# Changing a nanobody against a Rhodospirillales heat-shock protein

The target was a heat-shock protein from Rhodospirillales.

Target sequence: MAAGGDEDRDWQRLDKWLWCARVAKTRADCSRLVARGAVRLNRQPVDKPHAKLRPGDVMTLALGGPERGSVRVWRILALAGRRGPAPEARALYEDLTEPPPGAPPPAAP

Starting nanobody, numbered sequentially along the chain: QVQLQESGGGSVQAGGSLKLSCAASGRTFIILVMGWFRQAPGQDREFVATITSTGLASYADSVKGRFTISRDNAKNTGYLQMNSLKPEDTAVYYCAAVSVGYGDPSFNRLYWGQGTQVTVSS

In silico complex, binder last:
């Protein structure tokens, strides 16, 4: 099909998007994150790796263990065409959480 | 640092069309994502549309089928064609761009334009 595919949809599988966004190294790890309840979409818990993720969604993502654990709040800016380099992955979302302690400041103008 | 300049806003009657432009300038290597958000008085800023550097577009449900986002990478310019406009589309439209930081590819930055008013009268 010349037209169609992910570019024509308004949604993407949650596990694939997480993998493209480099939340985990493998698609299987991303699926496990979803299945164990690490993700909410628009405040609703999601446990199906194939759940639909749409632009404009707000994701709550619990990462790390108890000592280093953090909750990220991301607005989804774009669906992912591929798992690209880290800068491309970080551009798929707007990070609405507070910066973690010790994070380097943004580059000044 | 990237500067974003919006143009193309204005007033139109319901059912009309407008085309917004957002020109990026400054020291950038790559603009990874370009898009638009909008804000009506008394409301939070709302996602409208984005497009990646590879051309993958994403839209809010409220504008899907009526708005089309595109970009010209050679000109570092994004476009939002807005058709079948409704009074509820009235808002200040802000261009947004995510760029790799100059000299530091481990760091992205989200830039905003100053906004352009779109007013749709019934």
């Amino acid at each position: 099909m010349a037209a169609g595919g992910d570019e024509d949809r308004d949604w993407q599988r949650l596990d694939k998007w997480l993998w493209c966004a480099r939340v985990a190294k493998t698609r299987a790890d991303c699926s496990r994150l979803v299945a164990r309840g690490a993700v909410r979409l628009n405040r609703q818990p999601v446990d199906k790796p194939h759940a639909k993720l749409r632009p404009g969604d707000v994701m709550t993502l619990a990462l790390g263990g108890p000592e280093r654990g953090s909750v990220r709040v991301w607005r989804i800016l774009a669906l992912a065409g591929r798992r690209g380099p880290a800068p491309e992955a970080r551009a798929l979302y707007e990070d609405l959480t507070e910066p973690p302690p010790g994070a380097p400041p943004p580059a000044a103008p | 640092q990237v500067q974003l300049q919006e143009s193309g806003g204005g007033s139109v009657q319901a059912g009309g069309s407008l085309k917004l432009s957002c020109a990026a300038s400054g020291r950038t290597f790559i603009i990874l994502v370009m898009g638009w958000f909008r804000q009506a008085p008394g409301q939070d800023r709302e996602f409208v549309a984005t497009i990646t550097s590879t051309g993958l577009a994403s839209y809010a449900d409220s504008v899907k089928g009526r708005f089309t986002i595109s970009r010209d990478n050679a000109k570092n310019t994004g476009y939002l064609q807005m058709n079948s406009l409704k009074p509820e589309d009235t808002a200040v439209y802000y261009c947004a761009a995510v760029s790799v930081g100059y000299g530091d590819p481990s760091f992205n930055r989200l830039y905003w334009g100053q906004g352009t008013q779109v007013t749709v009268s019934s």

All structures and shifts in binding described here were computed, not measured.

## Round 1: Val33Thr

Given Val33Thr in the binder's CDR1 loop, the model expected far weaker binding than for the starting design, which served as the first reference. Valine had rested against the target's Ala91, whereas the threonine variant could not be placed reliably on the target. Threonine swaps a methyl group for a hydroxyl, so the likely problem was polarity at a nonpolar contact. Val33 stayed.

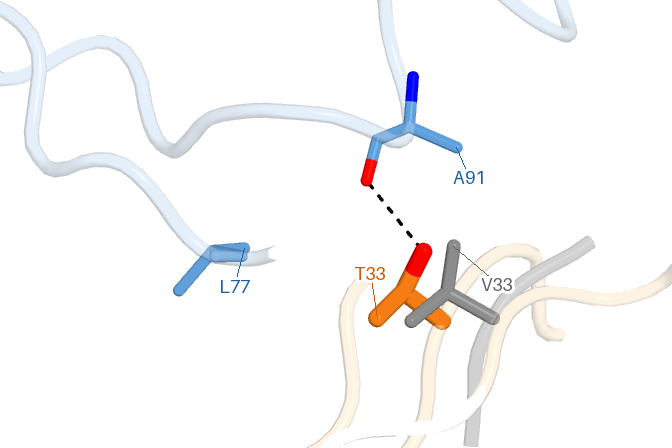
Val33Thr, with the old side chain in gray, the new one in orange, and the target's Leu77 and Ala91 in blue. Dashes in these pictures mark polar contacts in a single prediction; the description keeps to bonds found in a majority of the models.

## Round 2: Val100Ile

Set against the reference, Val100Ile in CDR3 roughly matched it in predicted binding. Valine had only grazed the target's Pro87, and isoleucine, a carbon longer, settled against the proline ring. The fuller contact brought no clear advantage, and valine was retained.

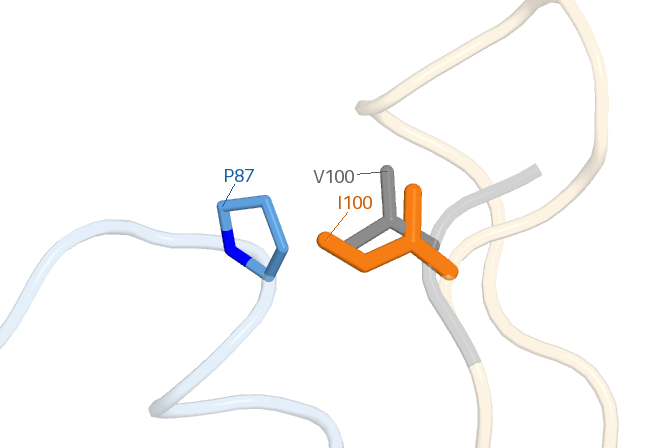
Val100Ile beside the target's Pro87.

## Round 3: Leu56Arg

Leu56Arg, in CDR2, seemed to hurt predicted binding. Leucine had lain against the target's Leu79 and Ala80, while arginine kept only the Leu79 contact. Arginine's carbon stem can partly stand in for a hydrophobic residue, but its charged tip probably suited this nonpolar patch less well. The change was dropped.

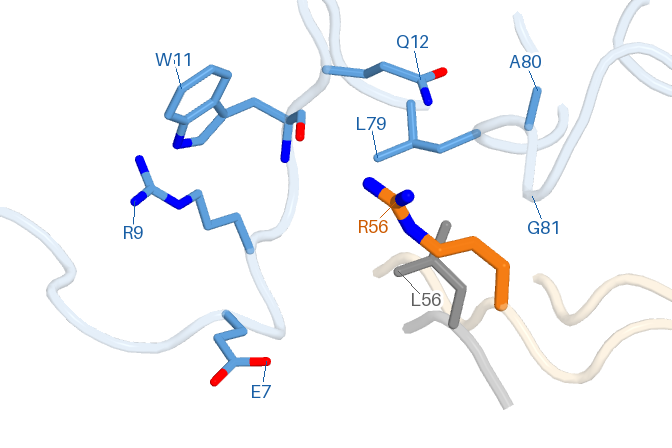
Leu56Arg among target residues including Glu7, Arg9, Leu79 and Ala80.

## Round 4: Thr50Phe

With Thr50Phe in place in CDR2, modelled binding was far weaker than for the reference. Threonine had both touched the target's Leu77 and hydrogen-bonded to its backbone. The variant gave no trustworthy bound structure. Phenylalanine's side chain cannot make that bond, and its ring may also have been too large for the space. Thr50 remained.

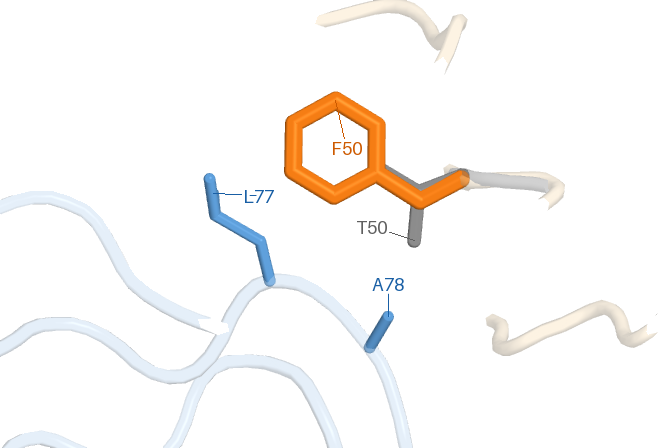
Thr50Phe laid onto the earlier design's pose, with the target's Leu77 and Ala78.

## Round 5: Asn108Val

Asn108Val, in CDR3, probably improved binding, according to the prediction. Asparagine had made a hydrogen bond to the backbone of the target's Pro87. Valine instead nestled against Pro87 and Arg90, and the binder shifted on the target.

A hydrogen bond that competes with water can be worth little, and a proline ring and an arginine stem both offer nonpolar surface. That may explain the gain, although the shift could also have contributed. This design became the reference.

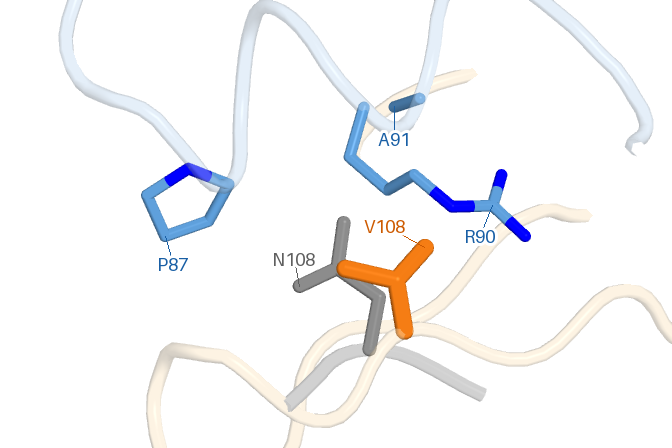
Asn108Val with the target's Pro87, Arg90 and Ala91.

## Round 6: Leu110Phe

For Leu110Phe in CDR3, the model expected diminished binding. Leucine had leaned on the target's Glu94. Phenylalanine kept that contact and also reached Leu77, but the binder's Val33 lost its contact with the target's Ala78. Accommodating the ring may have disturbed the fit elsewhere, and leucine was kept.

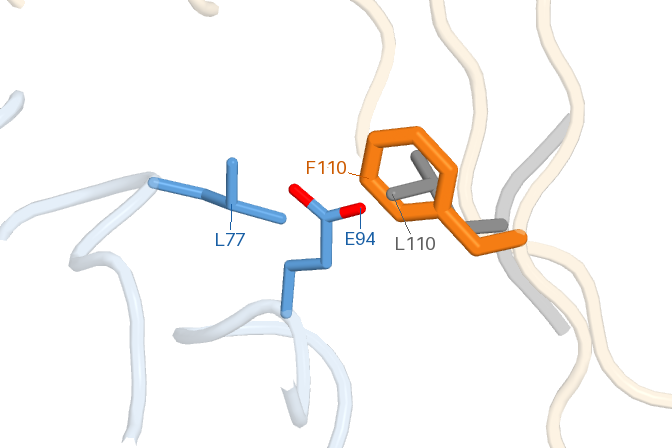
Leu110Phe with the target's Leu77 and Glu94.

## Round 7: Leu110His

Leu110His, at the same position, underperformed the reference in predicted binding. Histidine still met the target's Glu94 and added a hydrogen bond to the backbone of Tyr93. Elsewhere, the binder's Ser106 gained a backbone hydrogen bond to the target's Arg90, and its Trp112 bonded to Glu94.

These gains do not explain the loss. One possibility is that stripping water from the polar groups cost more than the new bonds returned. Leu110 stayed.

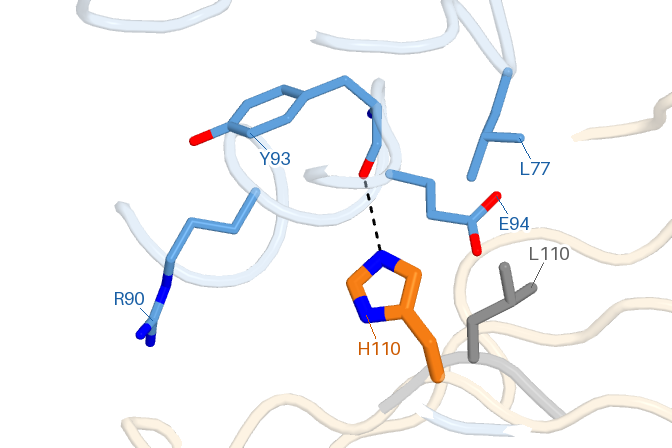
Leu110His with the target's Leu77, Arg90, Tyr93 and Glu94.

## Round 8: Val108Ala

Val108Ala appeared to harm computed binding. Valine had fitted against the target's Pro87 and Arg90, but alanine held no lasting contact with the target. This suggested that being nonpolar was not enough at this CDR3 position: the side chain also had to reach its partners. Val108 was retained.

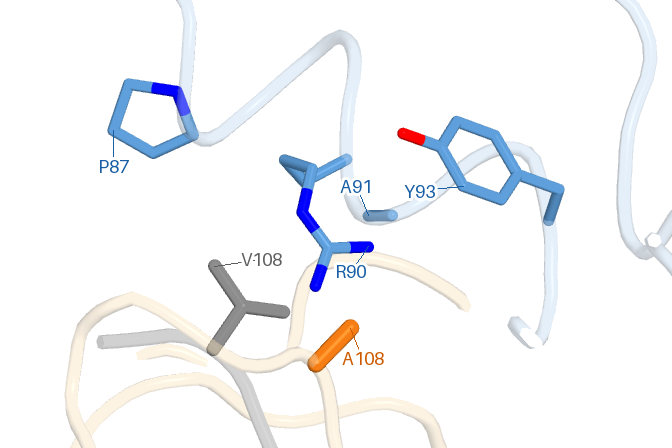
Val108Ala with the target's Pro87, Arg90, Ala91 and Tyr93.

## Round 9: Thr54Asp

With Thr54Asp in CDR2, predicted binding was stronger than for the reference. Neither threonine nor aspartate touched the target consistently, so direct contacts do not account for the result. The added negative charge could have acted at a distance, or aspartate could have altered the loop's preferred shape, but both ideas are conjecture. Asp54 joined Val108 in the new reference.

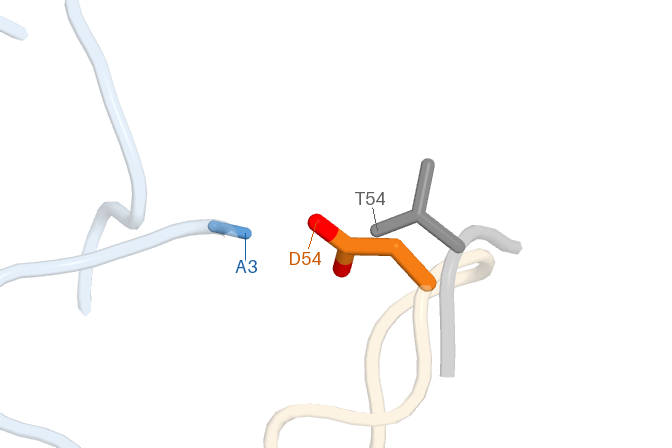
Thr54Asp with the target's Ala3.

## Round 10: Val108Pro

Val108Pro probably made no real difference to modelled binding. Like valine, proline sat against the target's Pro87 and Arg90. The two side chains carry the same number of carbons, which fits the idea that this site rewarded a compact piece of hydrocarbon larger than alanine. The reference kept valine.

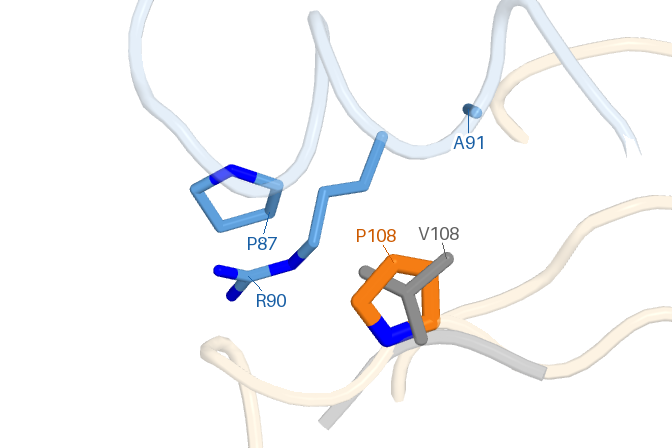
Val108Pro with the target's Pro87, Arg90 and Ala91.

## Round 11: Gly55Glu

Given Gly55Glu in CDR2, the model expected essentially unaltered binding. Glycine had made no persistent contact, and glutamate only brushed the target's Arg9. Their opposite charges did not produce a salt bridge, and so glancing an encounter was presumably worth little. Gly55 stayed.

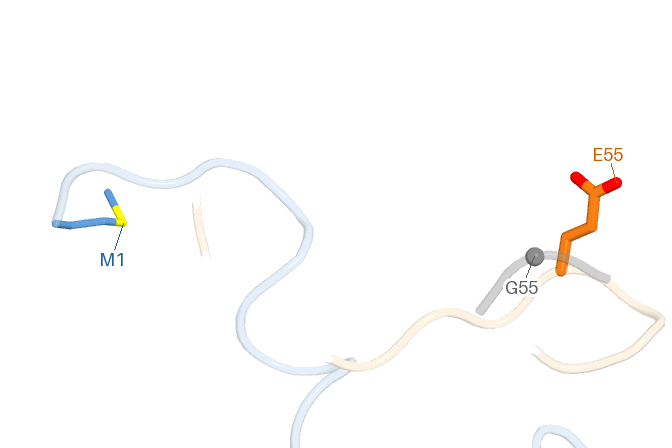
Gly55Glu with the target's Met1.

## Round 12: Leu110Arg

Leu110Arg, back in CDR3, fell far short of the reference in predicted binding. Where leucine had rested on the target's Glu94, the arginine variant found no dependable binding arrangement, and it was discarded.

A positive charge beside a glutamate can look attractive on paper. But glutamate also has a nonpolar stem, and leucine may have been using that surface in a way that a long, charged side chain could not reproduce.

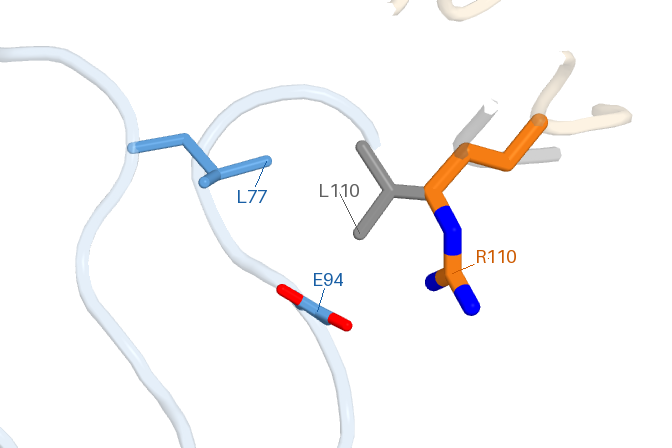
Leu110Arg with the target's Leu77 and Glu94.

## Round 13: Leu110Tyr

Leu110Tyr seemed to hurt predicted binding severely. Tyrosine kept leucine's contact with the target's Glu94, reached Leu77, and hydrogen-bonded to the backbones of Arg90 and Tyr93. Meanwhile, the binder's Tyr59 lost its backbone hydrogen bond to the target's Asp10.

As with phenylalanine, a larger ring gained contacts locally while another part of the interface let go, which suggests a poorer overall fit. Leucine remained.

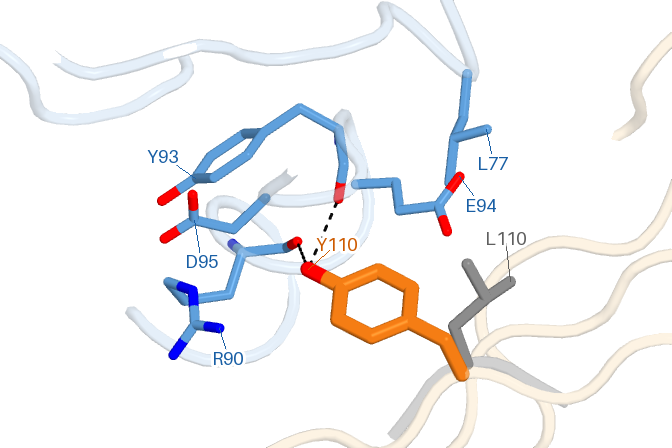
Leu110Tyr with the target's Leu77, Arg90, Tyr93, Glu94 and Asp95.

## Round 14: Ser58Asn

With Ser58Asn in CDR2, computed binding was weaker than for the reference. Serine had sat against the target's Pro55. Asparagine preserved that contact, reached Leu79 and formed a hydrogen bond to Asp10. The contacts alone leave the decline unexplained, though placing a polar amide against proline and leucine may have been costly. The change was not kept.

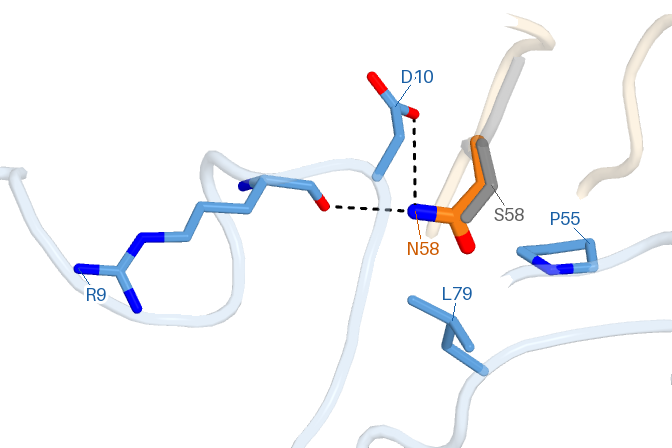
Ser58Asn with the target's Arg9, Asp10, Pro55 and Leu79.

## Round 15: Ser58Thr

Ser58Thr probably left binding about where it was, by the model's estimate. Threonine touched the target's Asp10 and Leu79 as well as serine's partner, Pro55. The position apparently tolerated an extra methyl group on a small, hydroxyl-bearing side chain without benefiting from it. Serine stayed in the reference.

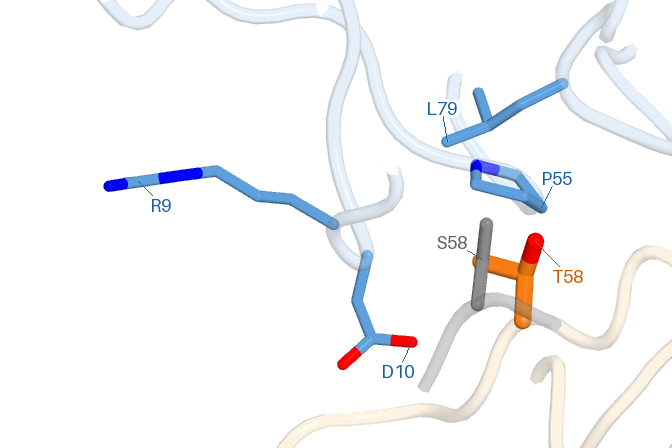
Ser58Thr with the target's Arg9, Asp10, Pro55 and Leu79.

## Round 16: Leu110Phe

Given Leu110Phe again, now on the reference carrying Asp54, the model expected reduced binding. Phenylalanine once more added the target's Leu77 to leucine's contact with Glu94. This time the binder shifted: its Leu56 came away from the target's Leu79, and its Tyr59 lost the backbone hydrogen bond to Asp10.

The lost contacts differed from those in round 6, but both rounds suggested that the ring fitted at the expense of other loops. Leu110 was retained.

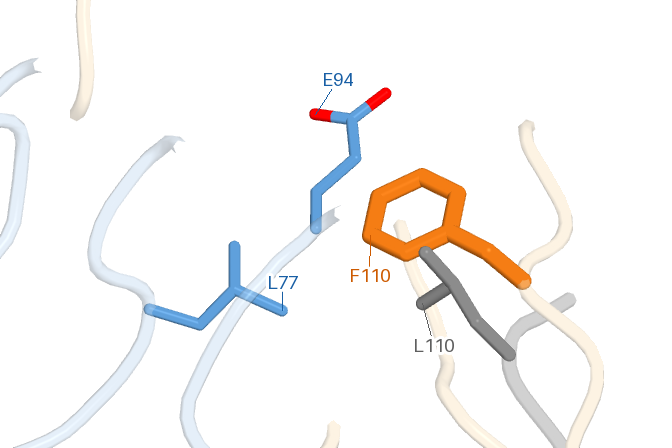
Leu110Phe beside the target's Leu77 and Glu94.

## Round 17: Ala57Ile

Ala57Ile, in CDR2, outperformed the reference in predicted binding. Alanine had lightly touched the target's Arg9 and Asp10, and isoleucine skimmed these and Glu7 as well. Such faint contacts hardly explain the gain. The branched side chain may have steadied the loop or covered a little more surface. Ile57 was carried into the new reference.

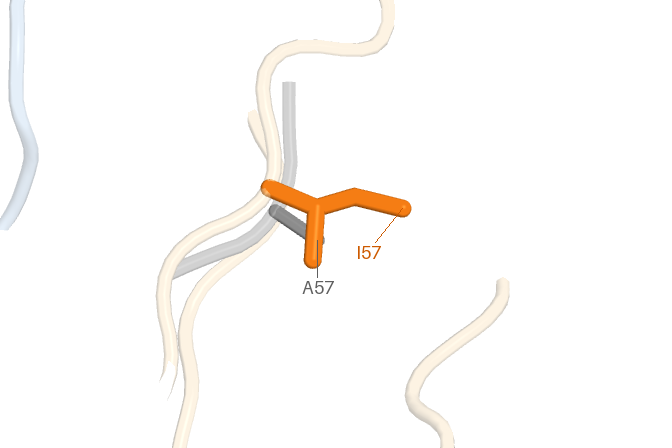
Ala57Ile, with no target residue near enough to be drawn.

## Round 18: Thr50Lys

Thr50Lys, also in CDR2, appeared to do great harm to modelled binding. Threonine had hydrogen-bonded to the backbone of the target's Leu77, and with lysine no convincing complex emerged. Lysine can donate hydrogen bonds, but from the charged end of a much longer chain. Together with the phenylalanine result, this pointed to a site with room for only a short side chain. Thr50 stayed.

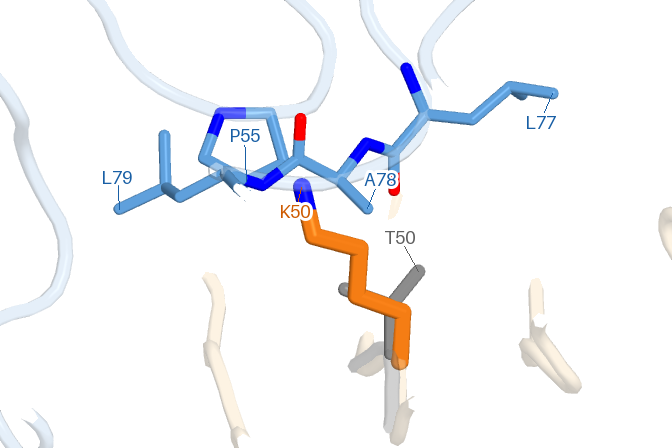
Thr50Lys laid onto the earlier design's pose, with the target's Pro55, Leu77, Ala78 and Leu79.

## The final design: Thr54Asp, Ala57Ile and Asn108Val

The best design combined Thr54Asp, Ala57Ile and Asn108Val. Its predicted binding was far better than that of the starting nanobody, and its interface was modelled with confidence.

Final sequence: QVQLQESGGGSVQAGGSLKLSCAASGRTFIILVMGWFRQAPGQDREFVATITSDGLISYADSVKGRFTISRDNAKNTGYLQMNSLKPEDTAVYYCAAVSVGYGDPSFVRLYWGQGTQVTVSS

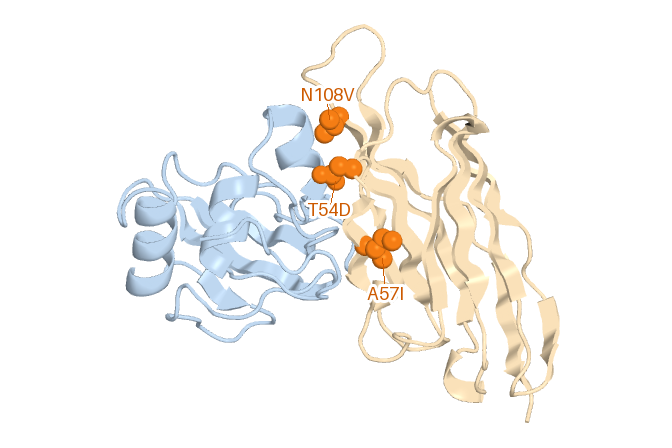
The whole final complex, with the target in pale blue, the binder in pale orange, and the changed side chains Asp54, Ile57 and Val108 as orange spheres.

## What this target wants from a binder

The predictions favored a largely nonpolar interface. The binder's Leu32, Val33, Val98 and Val108 covered the target's helical patch of Pro87, Arg90 and Ala91, while Leu110 met Glu94 on a strand. From the framework, Phe37 lay against the target's Arg75 and Leu77, and Phe47 against Pro55 and Gly56. In CDR2, Leu56 covered the target's Glu7, Leu79 and Ala80. Polar links ran from the binder's Thr50 to the Leu77 backbone, and from Tyr59 and Lys64 to the target's Asp10, the latter as a salt bridge.

Among the binder positions tested, the predictions favored valine or proline at 108, valine at 33, and leucine at 56 and 110. Small hydroxyl-bearing residues did best at 50 (threonine) and 58 (serine or threonine). Aspartate at 54 and isoleucine at 57 were also preferred, for reasons the contacts left unclear; Asp54 even ended up near the target's like-charged Glu88. The changes tried at 55 and 100 mattered little.

The predictions disfavored added polarity at 33, arginine at 56, asparagine at 58, large side chains at 50, trimming 108 to alanine, and aromatic rings or arginine at 110. Extra contacts were a poor guide on their own: the predictions favored side chains that suited their site while leaving the rest of the interface well seated.